Researcher: The target is a Campylobacterales outer-membrane component of lipooligosaccharide transport, from the LptE family: MRFWILVFIAMLVTGCGYKPSSKIAESVLGNLIYVEVTINVEDPKNSVLIKDALKEVFISRLGRNIVPIEDAETKVYASLGSVSFPAIMHKDGFSVAYRANVTLNIKTVYSSGKQEHISTTGSYDFFVKTNNVITDTERFDAIKSASFDALDEYVATLSMRGLQ

The starting minibinder, 81 residues long, is: SIYNFKYNMANSEEQDEKLNLLLDMFDAYYEFEEKAGGVPEEFKKKYQKLLKDFDNGIELEEAKKKVEDFIKELKEELKKQ

Structure prediction before any mutation:
């Protein structure tokens, strides 16, 4: 009798997930995922920077599972909703630190045909090398970091809905 | 006026090349418009056709040829201005 209770409790403990972030995404999206990112190409310099940042974010989190659309069980359609860089710290009247805010709008289409629309916002606080100036490198790193935060929130949101 | 490029992550190298072609085309078109004070209707029509070709999934090698030819024609016409 009491032996079976201990076995049952051990099974419950093994259900608490210590999963790498890429394994968490695979558990909610499957392992055959099509990813399409919509890029606004109004400004050539800014468009390439945003494309490179989002590419690194999606490849880092999903890259092992990305397949052509005809092979995918899950389709992910992402777009950049907004990017902002408010100053968050001043010294002697100069801006010395900023917060990058990135909103991702993501439509998820499952093999069942079920669709979900999720909007997430990630943030990243950073100091600048030159007061009042955000360099292209600083902007890229900040967009990338905030986008990682936003994408991780998307995966977490899907994981929470999957437990319900 | 805003163009939205759909980046296919499964084919990132080809998509990077297509995006770069599109951006090069925009740069050449805007340079012409700025320096010449406008773009002749012939070139406006070619530009819009190329945008439509990209929307319709133009093959990379065809896109390279059309964009490179278009940019060359723009630069030659700009010299006449």
């Amino acid at each position: 009798m009491r032996f079976w209770i201990l076995v049952f409790i051990a099974m419950l403990v093994t259900g608490c997930g210590y999963k790498p972030s890429s394994k968490i995404a695979e558990s909610v999206l499957g392992n055959l995922i099509y990813v399409e990112v919509t890029i606004n190409v109004e400004d050539p310099k800014n468009s390439v920077l945003i494309k490179d940042a989002l590419k690194e974010v999606f490849i880092s989190r999903l890259g092992r599972n990305i397949v052509p659309i005809e092979d995918a069980e899950t389709k992910v359609y992402a777009s950049l909703g907004s990017v902002s860089f408010p100053a968050i710290m001043h010294k002697d009247g100069f801006s010395v630190a900023y917060r990058a805010n990135v909103t991702l709008n993501i439509k998820t289409v499952y093999s069942s045909g079920k669709q979900e629309h999720i909007s997430t916002t990630g943030s990243y606080d950073f100091f600048v090398k030159t007061n009042n100036v955000i360099t292209d490198t600083e902007r890229f790193d900040a967009i990338k970091s905030a986008s990682f935060d936003a994408l991780d929130e998307y995966v977490a949101t899907l994981s929470m809905r999957g437990l319900q | 006026s805003i163009y939205n490029f759909k980046y296919n992550m499964a084919n990132s190298e080809e998509q990077d090349e297509k995006l770069n072609l599109l951006l090069d085309m925009f740069d050449a078109y805007y340079e012409f418009e700025e320096k010449a004070g406008g773009v002749p209707e012939e070139f406006k029509k070619k530009y819009q056709k190329l945008l439509k070709d990209f929307d319709n999934g133009i093959e990379l090698e065809e896109a390279k040829k059309k964009v490179e030819d278009f940019i060359k024609e723009l630069k030659e016409e700009l010299k006449k201005q």

Where do they meet?

Modeller: Binder residues 3 to 9 run alongside the target's Val35 to Val41, pairing through backbone hydrogen bonds. The binder's first helix lies against the target's Pro44, Lys51 and Lys55. All structures and outcomes here are computed by comparing predicted interfaces, rather than measured.

Researcher: Would I regret changing the binder's lysine 6 to asparagine?

Modeller: Probably; predicted binding gets worse. Lys6, on the pairing strand, rests against the target's Glu36, and the mutant has no reliable placement. Asparagine may lack the reach and positive charge that suit this acidic neighbour.

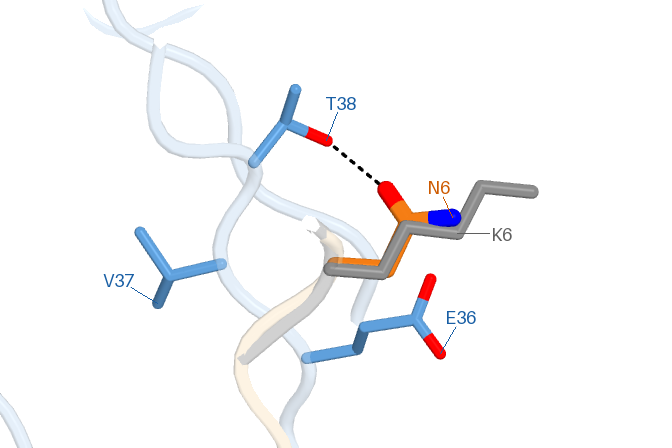
Lysine 6 to asparagine near the target's Glu36, with the old side chain gray, the new one orange and target residues blue. Throughout, dashed lines are the polar contacts of just the one model drawn; the description keeps to bonds found in a majority of the models.

Researcher: What do you predict for tyrosine 7 to glutamine with serine 12 to aspartate?

Modeller: Complex formation is predicted to be strongly disfavoured. Tyr7 covers the target's Val37, Ile39 and Lys51, while Ser12, in the first helix, only grazes Lys55. No dependable pose remains. Losing the ring's cover could be responsible, but the substitutions aren't separated.

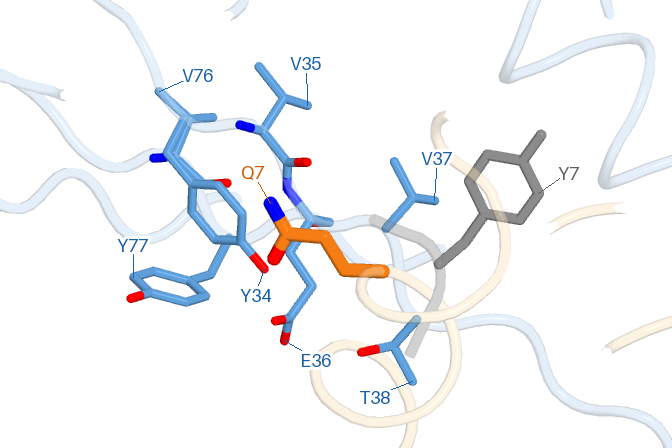
Tyrosine 7 to glutamine, overlaid on the earlier pose, beside the target's Tyr34 to Thr38.

Researcher: Does lysine 6 to arginine with alanine 10 to methionine leave binding intact?

Modeller: No, predicted binding is badly impaired, and the binder's position becomes uncertain. Arginine keeps the charge facing the target's Glu36, so I suspect methionine, which may crowd the loop where Ala10 meets the target's Val67 and Pro68. This pair cannot settle that.

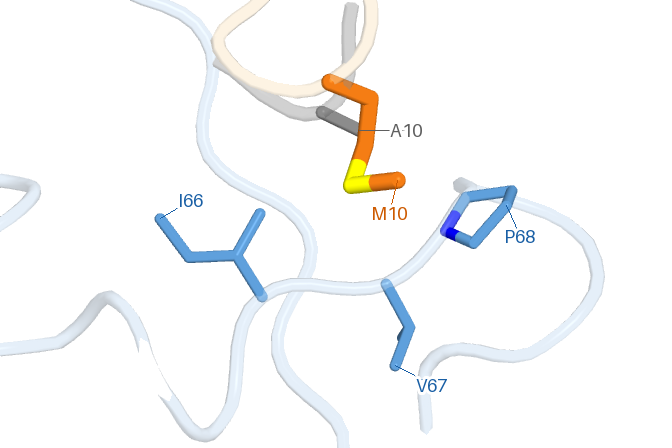
Alanine 10 to methionine beside the target's Ile66, Val67 and Pro68.

Researcher: Does serine 12 to glutamate weaken the binder's hold?

Modeller: No, the predicted hold becomes firmer. Where serine hardly reaches the target's Lys55, glutamate forms a salt bridge with it and also lies against Ile59. Length and negative charge probably both help. This becomes the running best.

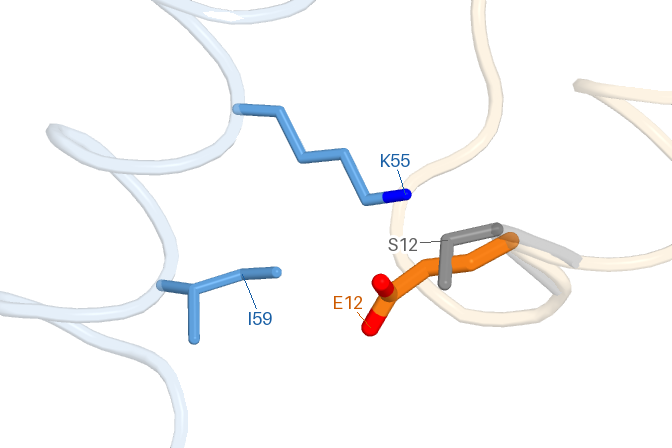
Serine 12 to glutamate with the target's Lys55 and Ile59.

Researcher: Is leucine 19 to methionine better, worse or the same as the running best?

Modeller: About the same, as predicted, so it isn't kept. Leu19, in the first helix, touches the target's Lys51; methionine adds Ser47. One hydrophobic side chain seems to serve as well as the other.

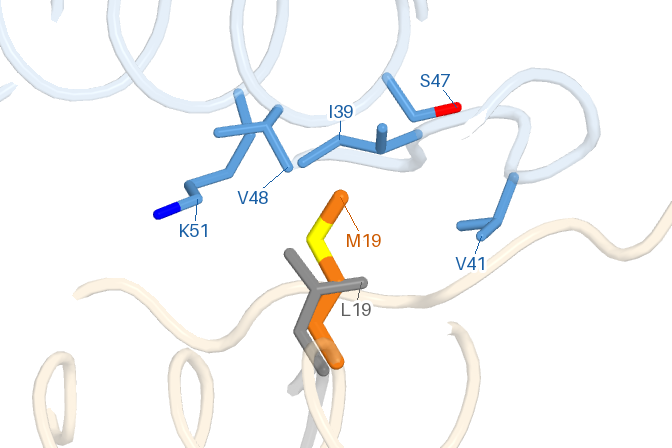
Leucine 19 to methionine near the target's Ser47 and Lys51.

Researcher: What happens with asparagine 4 to tyrosine plus leucine 19 to methionine?

Modeller: Predicted binding stays about level, and neither is kept. On the strand, Asn4 touches the target's Thr38, while tyrosine spans Thr38 and Asn40. Met19 now reaches Ile39, Val41, Ser47 and Val48 besides Lys51. Broader contact need not mean a better interface.

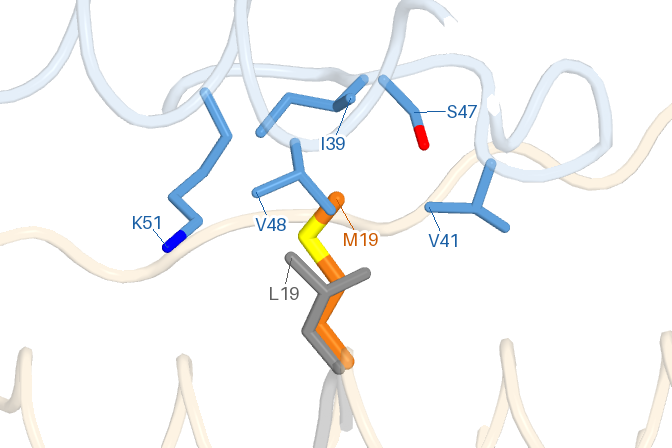
Leucine 19 to methionine among the target's Ile39, Val41, Ser47, Val48 and Lys51.

Researcher: Would I regret alanine 10 to glutamine?

Modeller: Probably; predicted binding gets much worse. Alanine's methyl group fits against the target's Val67 and Pro68, whereas glutamine yields no trustworthy pose. A long, polar side chain seems ill suited to this close, nonpolar spot.

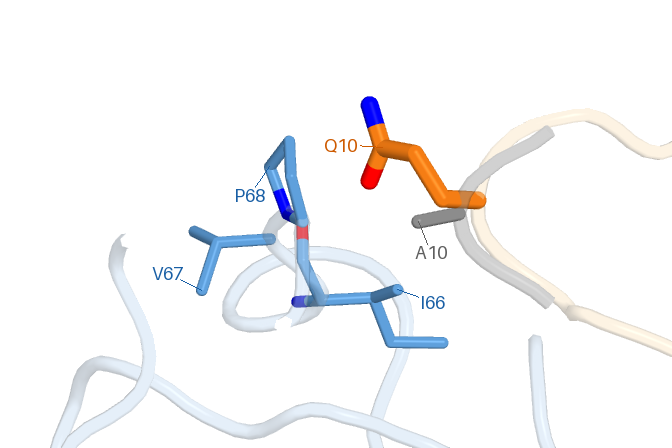
Alanine 10 to glutamine beside the target's Val67 and Pro68.

Researcher: What is the prediction for tyrosine 3 to phenylalanine with tyrosine 7 to phenylalanine?

Modeller: Complex formation is predicted to be disfavoured. Both keep their backbone hydrogen bonds, but position 3, just before the strand, stops resting on the target's Val41 and Glu42. Position 7 trades Ile39 for Val37 while keeping Lys51 and Lys55. Either hydroxyl might matter near these charged residues.

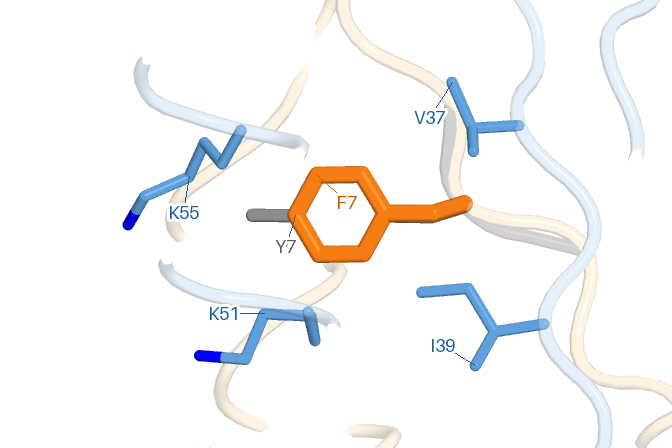
Tyrosine 7 to phenylalanine with the target's Val37, Ile39, Lys51 and Lys55.

Researcher: Does binding survive tyrosine 3 to alanine with methionine 9 to tryptophan?

Modeller: No, it is predicted to suffer greatly, with no convincing pose. Met9, just past the strand, nestles among the target's Val35, Val37, Lys55, Phe58 and Ile66, where rigid tryptophan may not fit. Alanine also removes the ring lying on Val41 and Glu42, so the blame could be shared.

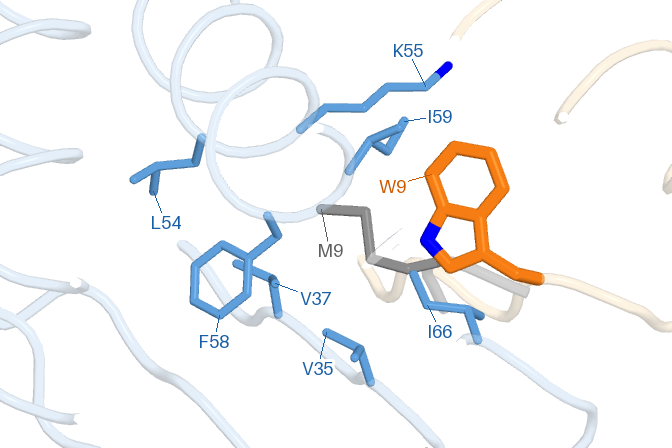
Methionine 9 to tryptophan among the target's Val35, Val37, Lys55, Phe58 and Ile66.

Researcher: Does alanine 10 to methionine alone reduce the hold?

Modeller: Yes, the predicted hold falls sharply. Ala10's fit against the target's Val67 and Pro68 gives way to an unresolved placement. Since polar glutamine and nonpolar methionine both fare badly, size is the likely problem. This substitution could account for the earlier result with Arg6.

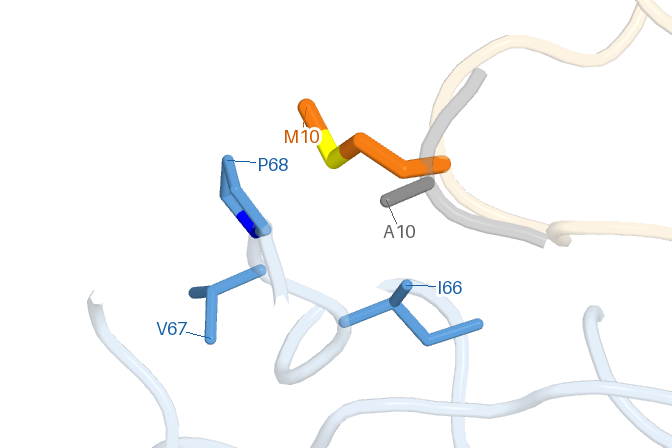
Alanine 10 to methionine next to the target's Ile66, Val67 and Pro68.

Researcher: How does phenylalanine 5 to tyrosine with glutamate 12 to aspartate compare with the running best?

Modeller: Far worse in the prediction, and the pose is unreliable. Phe5 bonds to the target's Ile39 through its backbone, which doesn't explain why a hydroxyl would hurt. Shorter aspartate may miss Glu12's contacts with the target's Lys55 and Ile59. Both Asp12 mutants fare poorly, but each carries another substitution.

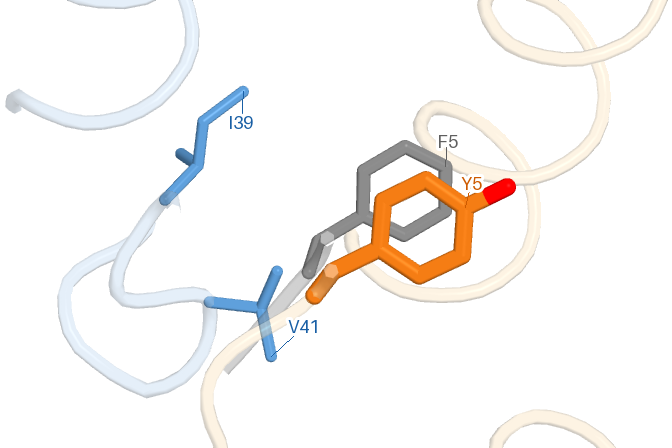
Phenylalanine 5 to tyrosine near the target's Ile39 and Val41.

Researcher: What happens with asparagine 4 to tyrosine and phenylalanine 26 to leucine?

Modeller: Predicted binding goes up, and both join the running best. Tyr4 again extends from the target's Thr38 to Asn40. In the first helix, Leu26 keeps phenylalanine's contact with the target's Val41 but loses Pro44, and the binder's Leu23 regains Val41. A smaller residue may let the helix settle, though neither substitution is tested alone.

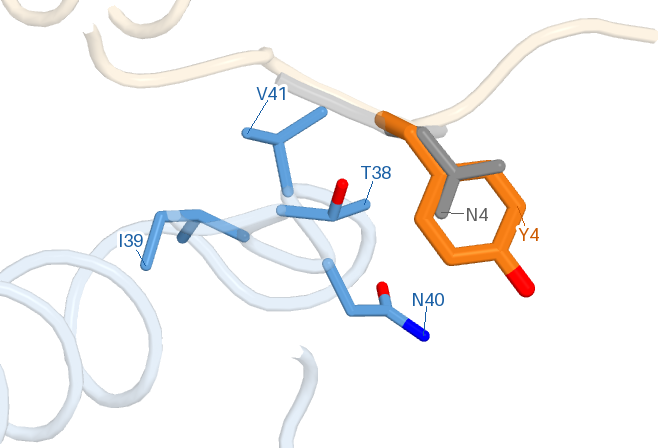
Asparagine 4 to tyrosine along the target's Thr38 to Val41.

Researcher: Would I regret the binder's tyrosine 47 to histidine?

Modeller: No, predicted binding improves, so it is carried forward. Neither side chain, in the second helix, touches the target consistently. Elsewhere, the binder's Tyr30 gains a hydrogen bond to the target's Glu42 backbone and contact with Pro44, while Leu23 reaches the target's Ser47. The effect is presumably indirect, perhaps through helix packing.

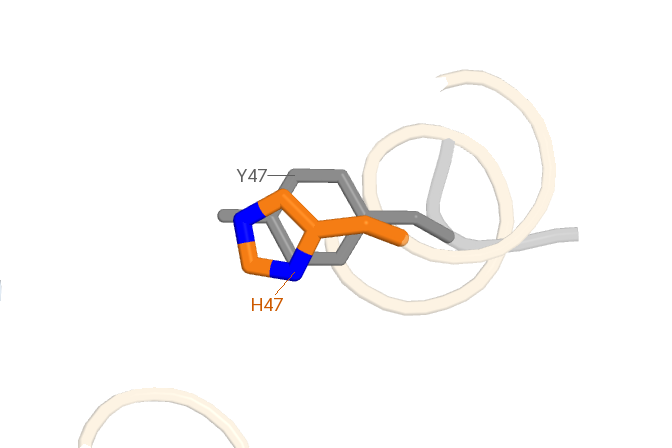
Tyrosine 47 to histidine, with no target residue close enough to draw.

Researcher: What do you expect from phenylalanine 5 to threonine with leucine 23 to isoleucine?

Modeller: Complex formation is predicted to be heavily disfavoured. Thr5 keeps the backbone bond to the target's Ile39, but the pose shifts: position 23 leaves the target's Val41, Pro44 and Ser47 for Gly63 and Arg64, and Tyr30 loses its hydrogen bond. Either the missing ring or isoleucine's branching could unsettle the helix.

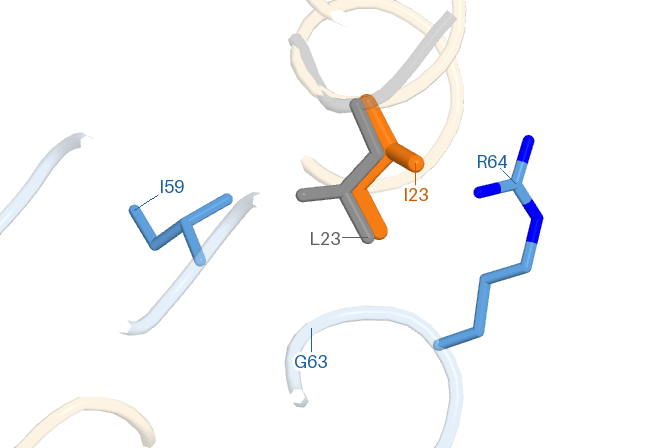
Leucine 23 to isoleucine, with the old binder laid onto the new pose, near the target's Ile59, Gly63 and Arg64.

Researcher: Does tyrosine 3 to histidine with lysine 6 to glutamine leave binding intact?

Modeller: No, predicted binding is severely impaired. His3 keeps the backbone bond to the target's Val41 but loses Glu42, as does the binder's Tyr30. Gln6 still touches the target's Glu36 and adds a hydrogen bond to Thr38, yet gives up the positive charge. Either change may be costly.

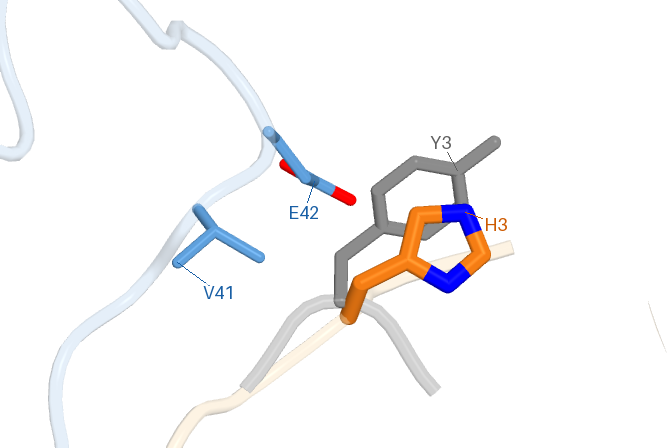
Tyrosine 3 to histidine beside the target's Val41 and Glu42.

Researcher: Does aspartate 16 to serine loosen the hold?

Modeller: Yes, the predicted hold is greatly reduced. From the first helix, Asp16 forms salt bridges with the target's Lys51 and Lys55. Short, neutral serine cannot replace them, which probably explains why no clear pose emerges.

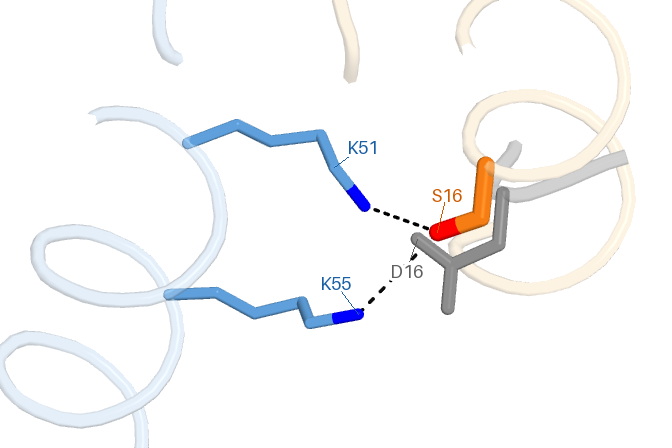
Aspartate 16 to serine facing the target's Lys51 and Lys55.

Researcher: Is tyrosine 30 to lysine better, worse or the same?

Modeller: About the same in predicted binding, so tyrosine stays. Lysine makes no lasting target contact, giving up the bond to Glu42's backbone and the contact with Pro44. These therefore seem dispensable, and may not explain the gain from His47.

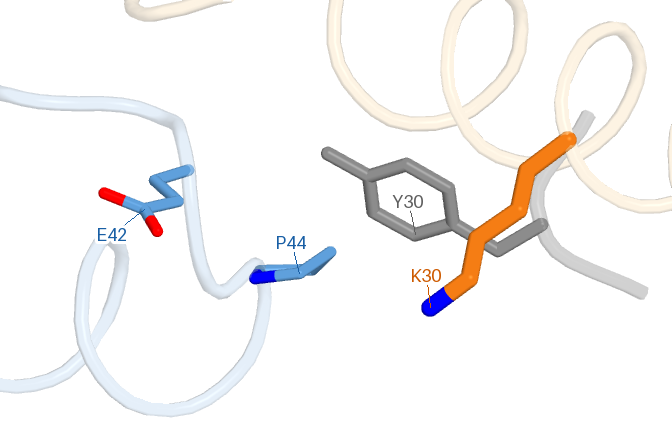
Tyrosine 30 to lysine near the target's Glu42 and Pro44.

Researcher: Which design is best overall?

Modeller: The one carrying Tyr4, Glu12, Leu26 and His47, predicted to bind far better than the start: SIYYFKYNMANEEEQDEKLNLLLDMLDAYYEFEEKAGGVPEEFKKKHQKLLKDFDNGIELEEAKKKVEDFIKELKEELKKQ

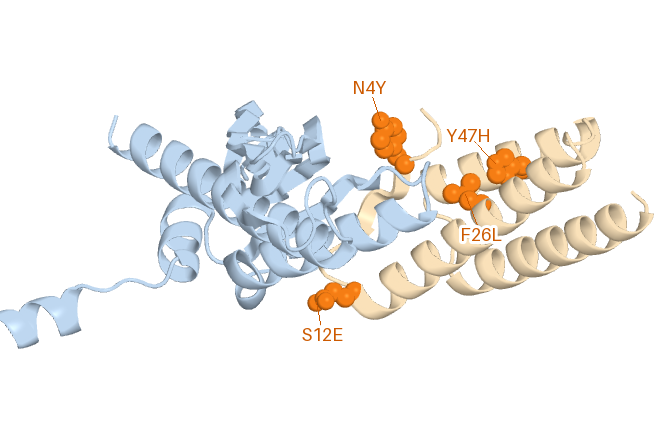
The final complex, target pale blue and binder pale orange, with side chains that differ from the start as orange spheres.

Researcher: What does this target want from a binder?

Modeller: The predictions favour a strand paired with the target's Val35 to Val41, and acidic binder residues facing its lysines: aspartate at 16 and glutamate at 12. They favour tiny alanine at 10 against Val67 and Pro68, and lysine at 6 beside Glu36.

On less direct evidence, they favour aromatic residues at 3, 5 and 7, especially the original ones, flexible methionine at 9, and leucine at 23. Tyr4 with Leu26 helps as a pair, and His47 helps from a distance. Positions 19 and 30 tolerate the alternatives tried. Avoid enlarging position 10, neutralising 6 or 16, or counting on extra contacts alone to improve predicted binding.